Mutating a nanobody against DsrE

The target is the sulfur reduction protein DsrE from Lactiplantibacillus: MTNLVVHVDEPAKVAMAISNVQNFVAVRPTSTVVVVVNGPAITTLTTSAWDALRQALPQVEIDACHNAMASHQISKAQLPSTVTIVPAGVVRIADLQAEGYAYLRP

The starting nanobody, numbered sequentially along its chain, is: QVQLQESGGGLVQPGGSLRLSCIASGRLSSIFQIGWFRQVPGKERTFVSGILAGGGATYYVNSVKGRFTISRDRAKNTVYLQMNSLKPEDTAVYYCAAYDIEEIVLYWGQGTQVTVSS

Predicted complex (target, then binder):
């Protein structure tokens, strides 16, 4: 069973990231997928861009980088309750890879 | 472009069973998953169960595993939720939802009330 961490740091890549997650889940339905959002893409978490995926696919976790939130003046209250806030996106990615997650940057 | 019609809700005693049905119509070619959500007054809708359109893999929230079974009849474009061993905590409005991967949206039904009361 291969678990996947998807790194999204560009707003323009959100649609491709969602497509990649959907394709992965279709082939690996029992695997865990973690999406880590940092950099400028953090602003997309305050929009509806992730809502359908987040609601429909509970096996997909969406993580927000706190440092990126601070850089873009985004508070916890602006994010959906199901989004997990992590201190640093790069550390989260490194920790997941140490646990055997495959890494994908769309 | 997708219409969902739920049925099968009602009043039942604890330990009882109900079967919910969701008939899907319209443009279904991009539907990735059909599932069930539930909502109690004053709270947001929460995931209960889903079934992938492609491979038929099923997902359940932990609180219903072993009691609820999601299934489908592809010929009728219908998804079922068999709810056994019902508890008062299962009381909610149950919504069918379809995830459209092309539009990246959820389409929702109108909801069906399930009430578990002794």
């Amino acid at each position: 069973m291969t678990n996947l961490v998807v790194h999204v740091d560009e707003p323009a890549k959100v649609a491709m990231a969602i497509s990649n997650v959907q394709n992965f889940v279709a082939v690996r339905p029992t695997s865990t997928v973690v999406v880590v959002v940092n950099g400028p893409a953090i602003t997309t978490l305050t929009t509806s861009a992730w809502d359908a995926l987040r609601q429909a696919l509970p096996q997909v976790e969406i993580d927000a980088c706190h440092n990126a939130m601070a850089s873009h003046q985004i508070s916890k209250a602006q994010l959906p309750s199901t989004v997990t806030i992590v201190p640093a996106g790069v550390v989260r990615i490194a920790d997941l890879q140490a646990e055997g997650y495959a890494y994908l940057r769309p | 472009q997708v219409q969902l019609q739920e049925s099968g809700g009602g009043l039942v005693q604890p330990g009882g069973s109900l079967r919910l049905s969701c008939i899907a119509s319209g443009r279904l070619s991009s539907i990735f998953q059909i599932g069930w959500f539930r909502q109690v007054p004053g709270k947001e809708r929460t995931f209960v169960s889903g079934i992938l359109a492609g491979g038929g893999a099923t997902y359940y929230v932990n609180s219903v595993k072993g009691r609820f079974t999601i299934s489908r009849d592809r010929a009728k474009n219908t998804v079922y939720l068999q709810m056994n061993s019902l508890k008062p905590e299962d009381t909610a409005v149950y919504y069918c939802a379809a995830y459209d991967i092309e539009e990246i949206v959820l389409y929702w039904g109108q909801g069906t009330q399930v009430t578990v009361s002794s």

All structures and binding effects here are computed predictions, and none has been tested by experiment.

1. Does combining F32V and I101L leave binding intact? Result: No, it severely impairs predicted binding. In the starting nanobody, Phe32 in CDR1 lies against target Gln22, Val25, Ala26 and Leu57, while Ile101 in CDR3 touches Gln22. Valine may be too short to cover that largely nonpolar patch, but the variant cannot be placed reliably on the target, and neither mutation can be singled out. The starting sequence remains the working design.

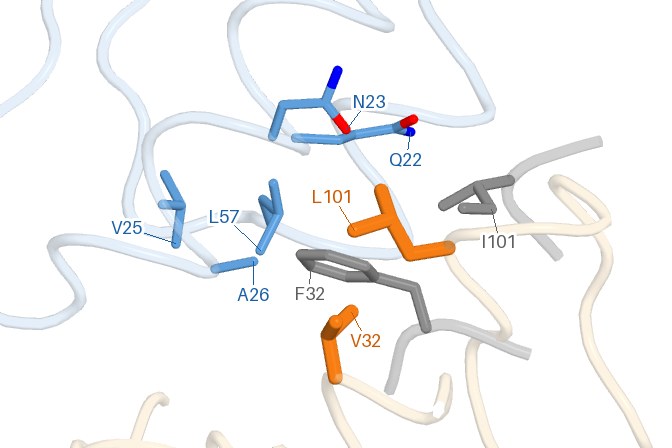
F32V and I101L near target Gln22, Val25, Ala26 and Leu57, with old side chains gray, new ones orange and target residues blue. Here and below, any dashes link polar atoms that lie close in one sampled model; the text counts only contacts that most of the models share.

2. Do F32N, Y99P and L106P hold the target more firmly than the working design does? Result: No, far less firmly in the prediction. In CDR3, Tyr99 hydrogen-bonds to target Gln22 and contacts Ala52, Ala56 and Leu57, and Leu106 rests on target Gln55 and Ala56. The prolines give up those side chains and may distort the loop, while Asn32 brings a polar amide to a greasy patch.

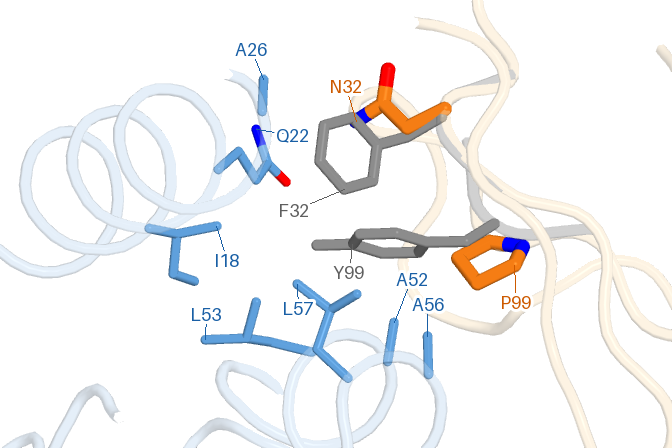
Y99P and F32N, overlaid on the earlier pose, near target Gln22, Ala26, Ala56 and Leu57.

3. What's the verdict on Y59N, Y99S and I104V? Result: Unfavourable, with much weaker predicted binding. Tyr59 in CDR2 hydrogen-bonds to the backbone of target Pro29 and lies against Pro29 and Gln59. Ile104 in CDR3 touches target Ile18. Shrinking both tyrosines probably costs too much contact surface and puts their hydrogen-bond partners out of reach.

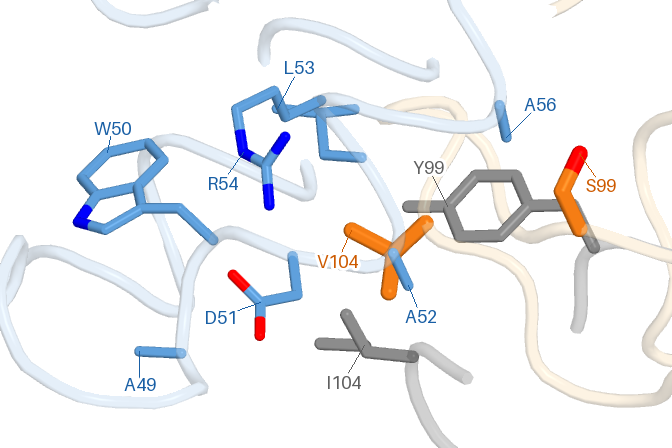
Y99S and I104V, overlaid on the earlier pose, near target Ala52, Leu53 and Ala56.

4. Does binding survive F32A, Q33L and Y99W? Result: No, it is predicted to suffer badly. Gln33 in CDR1 hydrogen-bonds to the backbone of target Ala56, which a leucine side chain cannot do. Ala32 offers little of the old ring's surface, and Trp99 lacks the tyrosine hydroxyl. Any of these could explain why the model finds no dependable arrangement.

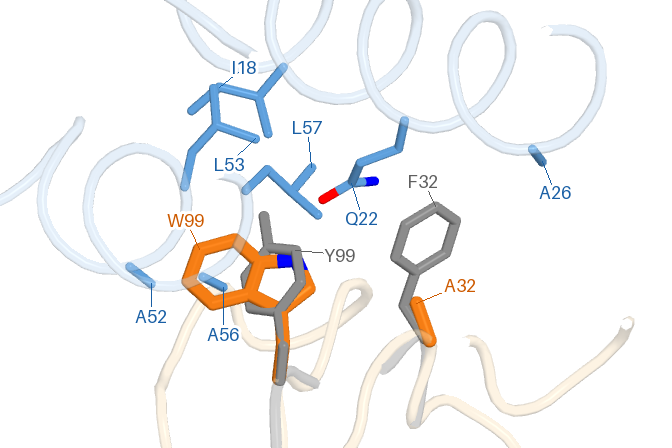
Y99W and F32A, overlaid on the earlier pose, near target Gln22, Ala26, Ala56 and Leu57.

5. Is the target bound more firmly with F32V, Y59F and L106F? Result: No, the modelled grip is far weaker. Phe59 keeps a ring but lacks the hydroxyl for bonding to target Pro29, and Phe106 may crowd target Gln55 and Ala56. F32V also appears in variant 1, making it a suspect without isolating it.

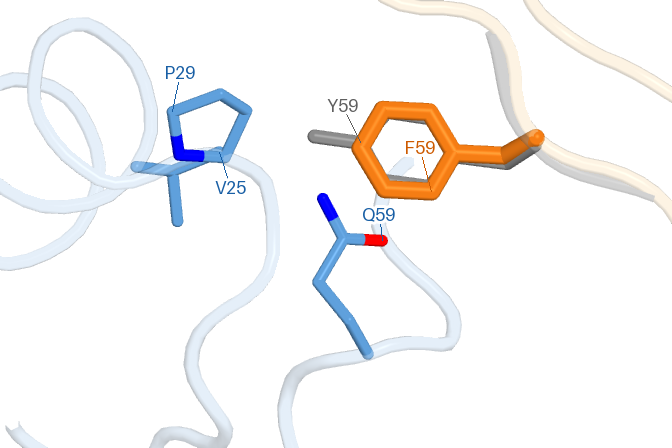
Y59F, overlaid on the earlier pose, near target Val25, Pro29 and Gln59.

6. How does the pair F32Y and Y99F fare? Result: Unfavourably, with a large drop in predicted binding. The pair in effect moves a hydroxyl between two nanobody rings. Position 99 loses its means of bonding to target Gln22, and position 32 gains a polar group near target Val25 and Leu57. Even such conservative mutations leave the pose uncertain.

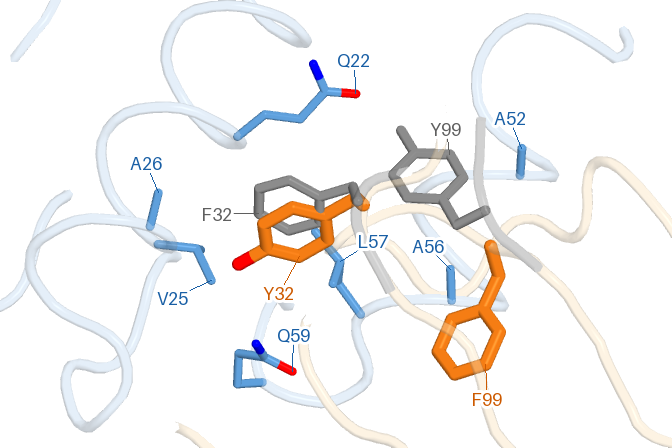
F32Y and Y99F, overlaid on the earlier pose, near target Gln22, Val25, Ala56 and Leu57.

7. Do A57R and I104V leave binding intact? Result: No, they greatly impair it in the model. The nanobody's Ala57, in CDR2, sits against target Pro29, where a long, charged arginine may not fit. Val104 is a milder change, removing one carbon from the side chain that meets target Ile18.

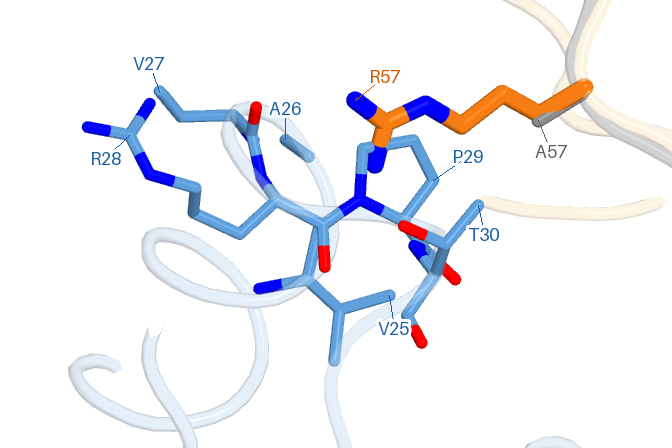
A57R, overlaid on the earlier pose, near target Arg28, Pro29 and Thr30.

8. Would L52V with Y59R bind more firmly than the working design? Result: No, it is expected to bind far less firmly. Leu52 in CDR2 only grazes target Val25 and Pro29, and valine has less reach still. Arg59 replaces the ring lying on target Pro29 with a flexible, charged chain. Both plausibly loosen CDR2's hold.

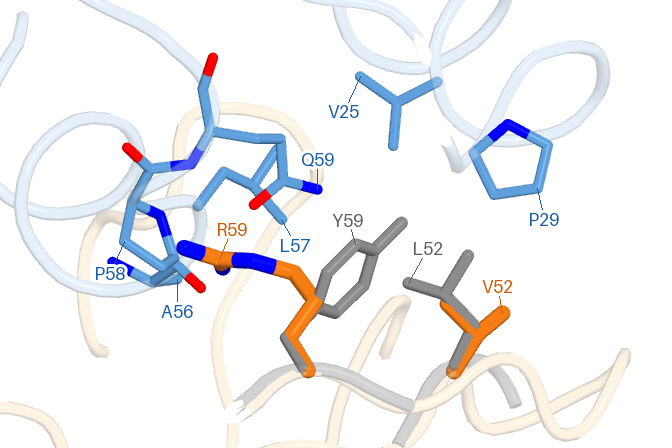
Y59R and L52V, overlaid on the earlier pose, near target Val25, Pro29 and Gln59.

9. What's the verdict on Y59A and Y99F? Result: Unfavourable, as predicted binding falls steeply. Neither new side chain can hydrogen-bond, so the tyrosines' links to target Pro29 and Gln22 cannot be kept. Ala59 also gives up the ring beside target Gln59, so the loss may be partly one of shape.

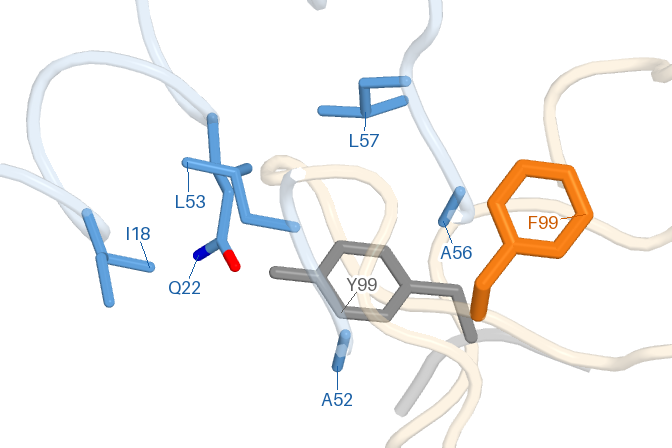
Y99F, overlaid on the earlier pose, near target Gln22, Ala52, Ala56 and Leu57.

10. Is binding preserved with F32W, Y59W and I101T? Result: No, the computed loss is large. Tryptophans may be too bulky for the spaces by target Val25 and Pro29, and Thr101 offers less hydrocarbon surface to target Gln22. With no trustworthy pose, crowding remains a conjecture.

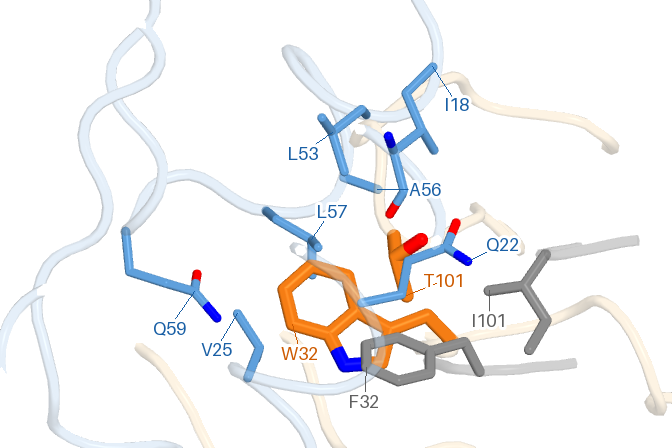
F32W and I101T, overlaid on the earlier pose, near target Gln22, Val25 and Leu57.

11. Do Y59N and Y99S alone give a firmer hold than the working design? Result: No, a far looser one is predicted. This is variant 3 with Ile104 restored, so the tyrosine replacements suffice for the loss. Short polar side chains apparently cannot stand in for both rings against target Pro29 and Gln22.

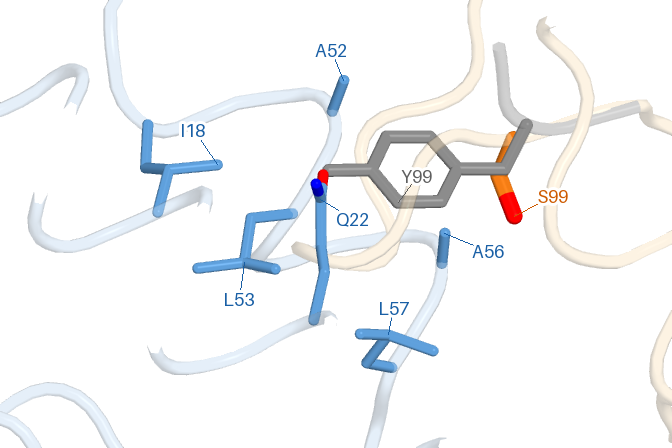
Y99S, overlaid on the earlier pose, near target Gln22, Ala52, Ala56 and Leu57.

12. What should we make of Q33R, Y99W and I104L? Result: They are unfavourable, with much weaker modelled binding. Arg33 can donate hydrogen bonds but may be too long to meet the backbone of target Ala56 as glutamine does. Trp99 again enlarges the ring by target Gln22, and Leu104 shifts the branching beside target Ile18. Their effects cannot be separated.

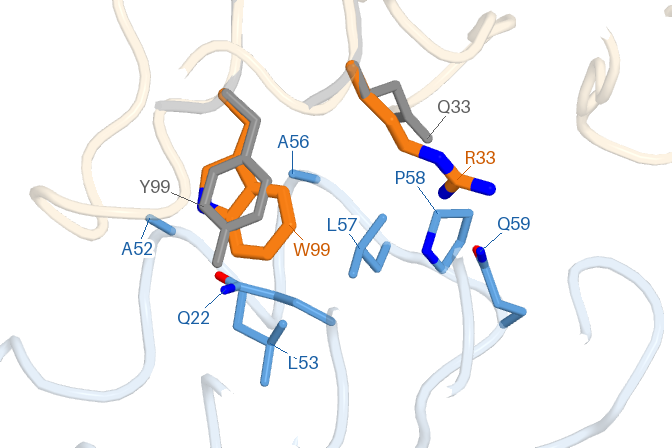
Y99W and Q33R, overlaid on the earlier pose, near target Gln22, Ala56 and Leu57.

13. Does the set Q33M, Y59Q and I104S leave binding intact? Result: No, predicted binding is heavily impaired. Met33 lacks the amide that bonds to target Ala56, Gln59 in the nanobody has no ring to lay on target Pro29, and Ser104 is a poor partner for the nonpolar target Ile18. The working design is still the starting sequence.

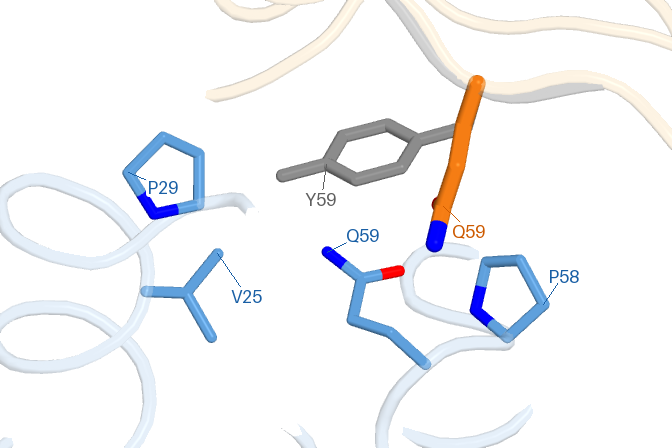
Y59Q, overlaid on the earlier pose, near target Val25, Pro29 and Gln59.

14. Do L52M, G55S and I104V leave the target bound more firmly than the working design does? Result: Yes, more firmly in the prediction. Met52 settles against target Val25 and Pro29, which leucine only skimmed, probably because its unbranched chain reaches farther. Ser55 in CDR2 brushes target Pro29, where glycine made no steady contact, and Val104 still meets target Ile18. The nanobody's Tyr59 also gains contact with target Pro58.

Fuller CDR2 contact is a likely explanation, though no single mutation earns the credit. That I104V is tolerated here points toward A57R as the trouble in variant 7. All three mutations enter the working design.

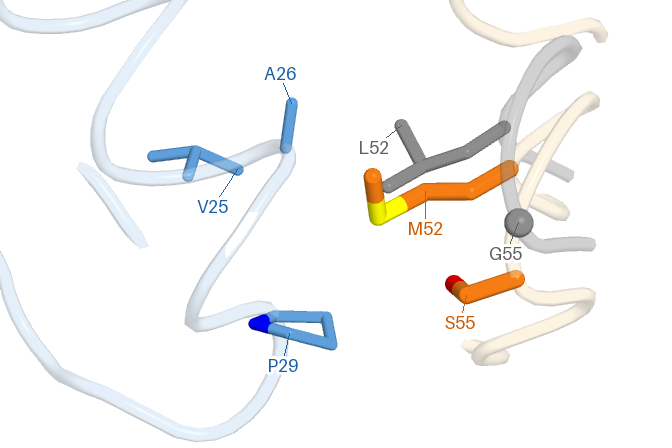
L52M and G55S near target Val25, Ala26 and Pro29.

15. What's the verdict on adding Q33W, Y99W and I101V? Result: Unfavourable, with far weaker predicted binding. In the working design, Tyr99 touches target Leu53 as well as its earlier partners, and Gln33 still bonds to target Ala56. Two tryptophans may overfill this region, while Val101 shortens the side chain facing target Gln22. The working design stays as it is.

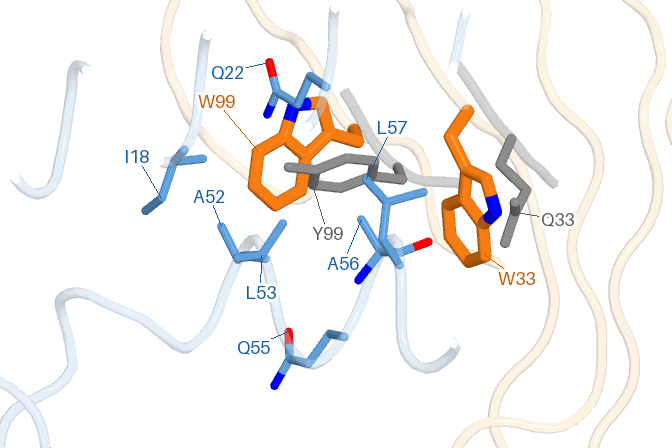
Y99W and Q33W near target Gln22, Leu53, Ala56 and Leu57.

16. Do F32Y and S55R leave binding intact? Result: No, they are predicted to damage it severely. Phe32 now contacts target Val25, Ala26 and Leu57, all nonpolar, so a hydroxyl there may lack a partner. Arg55 puts bulk and charge beside target Pro29. F32Y also features in variant 6, but never alone.

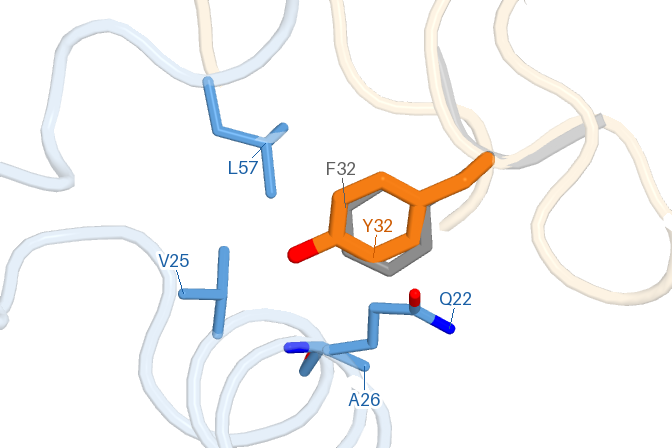
F32Y, overlaid on the earlier pose, near target Gln22, Val25, Ala26 and Leu57.

17. Is the target held more firmly with F32L and L106I? Result: Yes, the model favors a firmer hold. Leu32 keeps contact with target Ala26 and Leu57 but lets go of Val25, so a ring is not essential here. Ile106 retains target Gln55 and Ala56 and adds Ala52, perhaps because its branching suits that helix face. Meanwhile, the nanobody's Met52 loses target Pro29. With contacts both gained and lost, they do not fully explain the improvement. Both mutations join the working design.

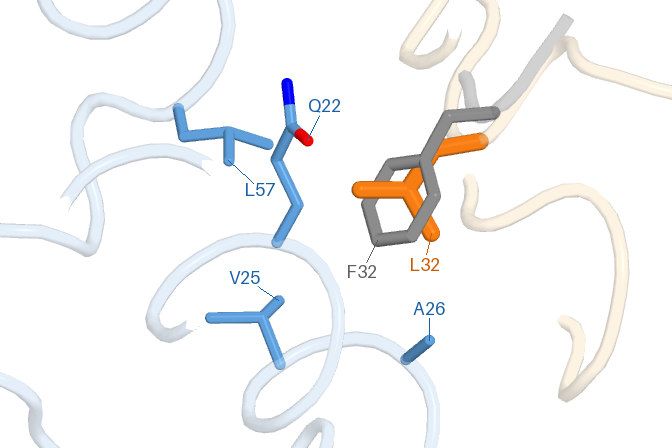
F32L near target Gln22, Val25, Ala26 and Leu57.

18. How do S55A, Y99R and I101L fare? Result: Unfavourably, with predicted binding sharply reduced. Ser55 now rests on target Pro29, and alanine removes its hydroxyl, while Leu101 reshapes the side chain at target Gln22. Arg99 is the most drastic change, putting a charge where tyrosine covers target Ala52, Leu53, Ala56 and Leu57. It is the likeliest cause, though unproven, and none of the three is kept.

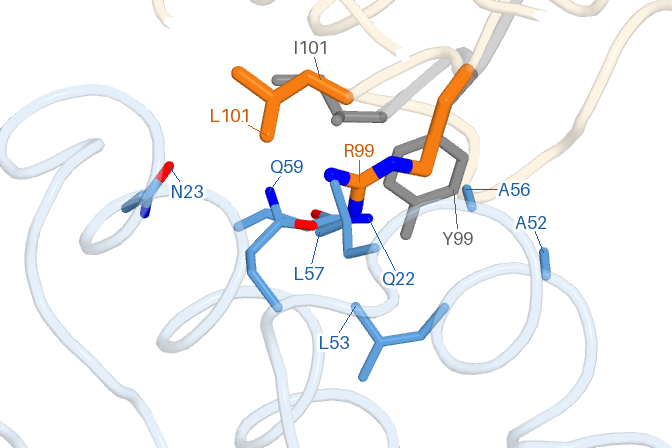
Y99R and I101L, overlaid on the earlier pose, near target Gln22, Leu53, Ala56 and Leu57.

The best design is variant 17, which carries F32L, L52M, G55S, I104V and L106I. It has a confidently modelled interface and is predicted to bind far better than the start: QVQLQESGGGLVQPGGSLRLSCIASGRLSSILQIGWFRQVPGKERTFVSGIMAGSGATYYVNSVKGRFTISRDRAKNTVYLQMNSLKPEDTAVYYCAAYDIEEVVIYWGQGTQVTVSS

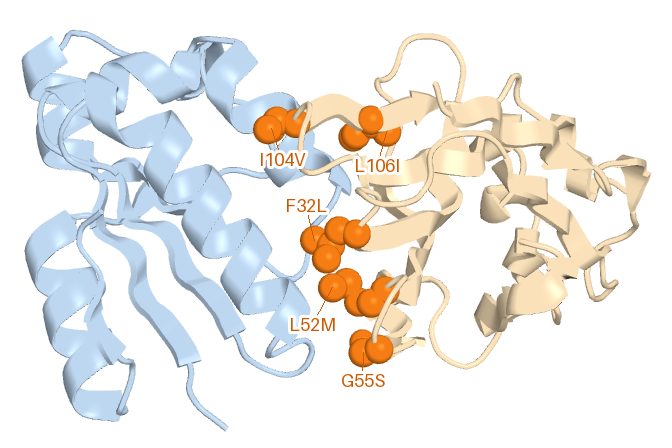
The final complex, with the target pale blue, the nanobody pale orange and the side chains that differ from the start as orange spheres.

The predictions favor a binder that covers DsrE's nonpolar helix faces and neighbouring loops while keeping its hydrogen bonds. In the nanobody, Tyr99 bonds to target Gln22 and spans Ala52, Leu53, Ala56 and Leu57. Tyr59 bonds to the backbone of target Pro29, and Gln33 to that of target Ala56. Every variant replacing one of these residues fares far worse, although always with other mutations present.

Around them, the predictions favor medium-sized hydrophobic side chains: Leu32 on target Ala26 and Leu57, Met52 on target Val25, Ile101 on target Gln22, and Ile106 on target Ala52, Gln55 and Ala56. The small Ser55 and Ala57 of the nanobody suit target Pro29, and framework Phe37 and Phe47 cover target Gln55 and Pro58. Position 104 tolerates valine and is not among the final design's main contacts.

The predictions weigh against arginine or tryptophan at the contact positions tried, proline at 99 and 106, and very small, polar or enlarged side chains at 32. Since these all come in combinations, they are cautions more than individual rules.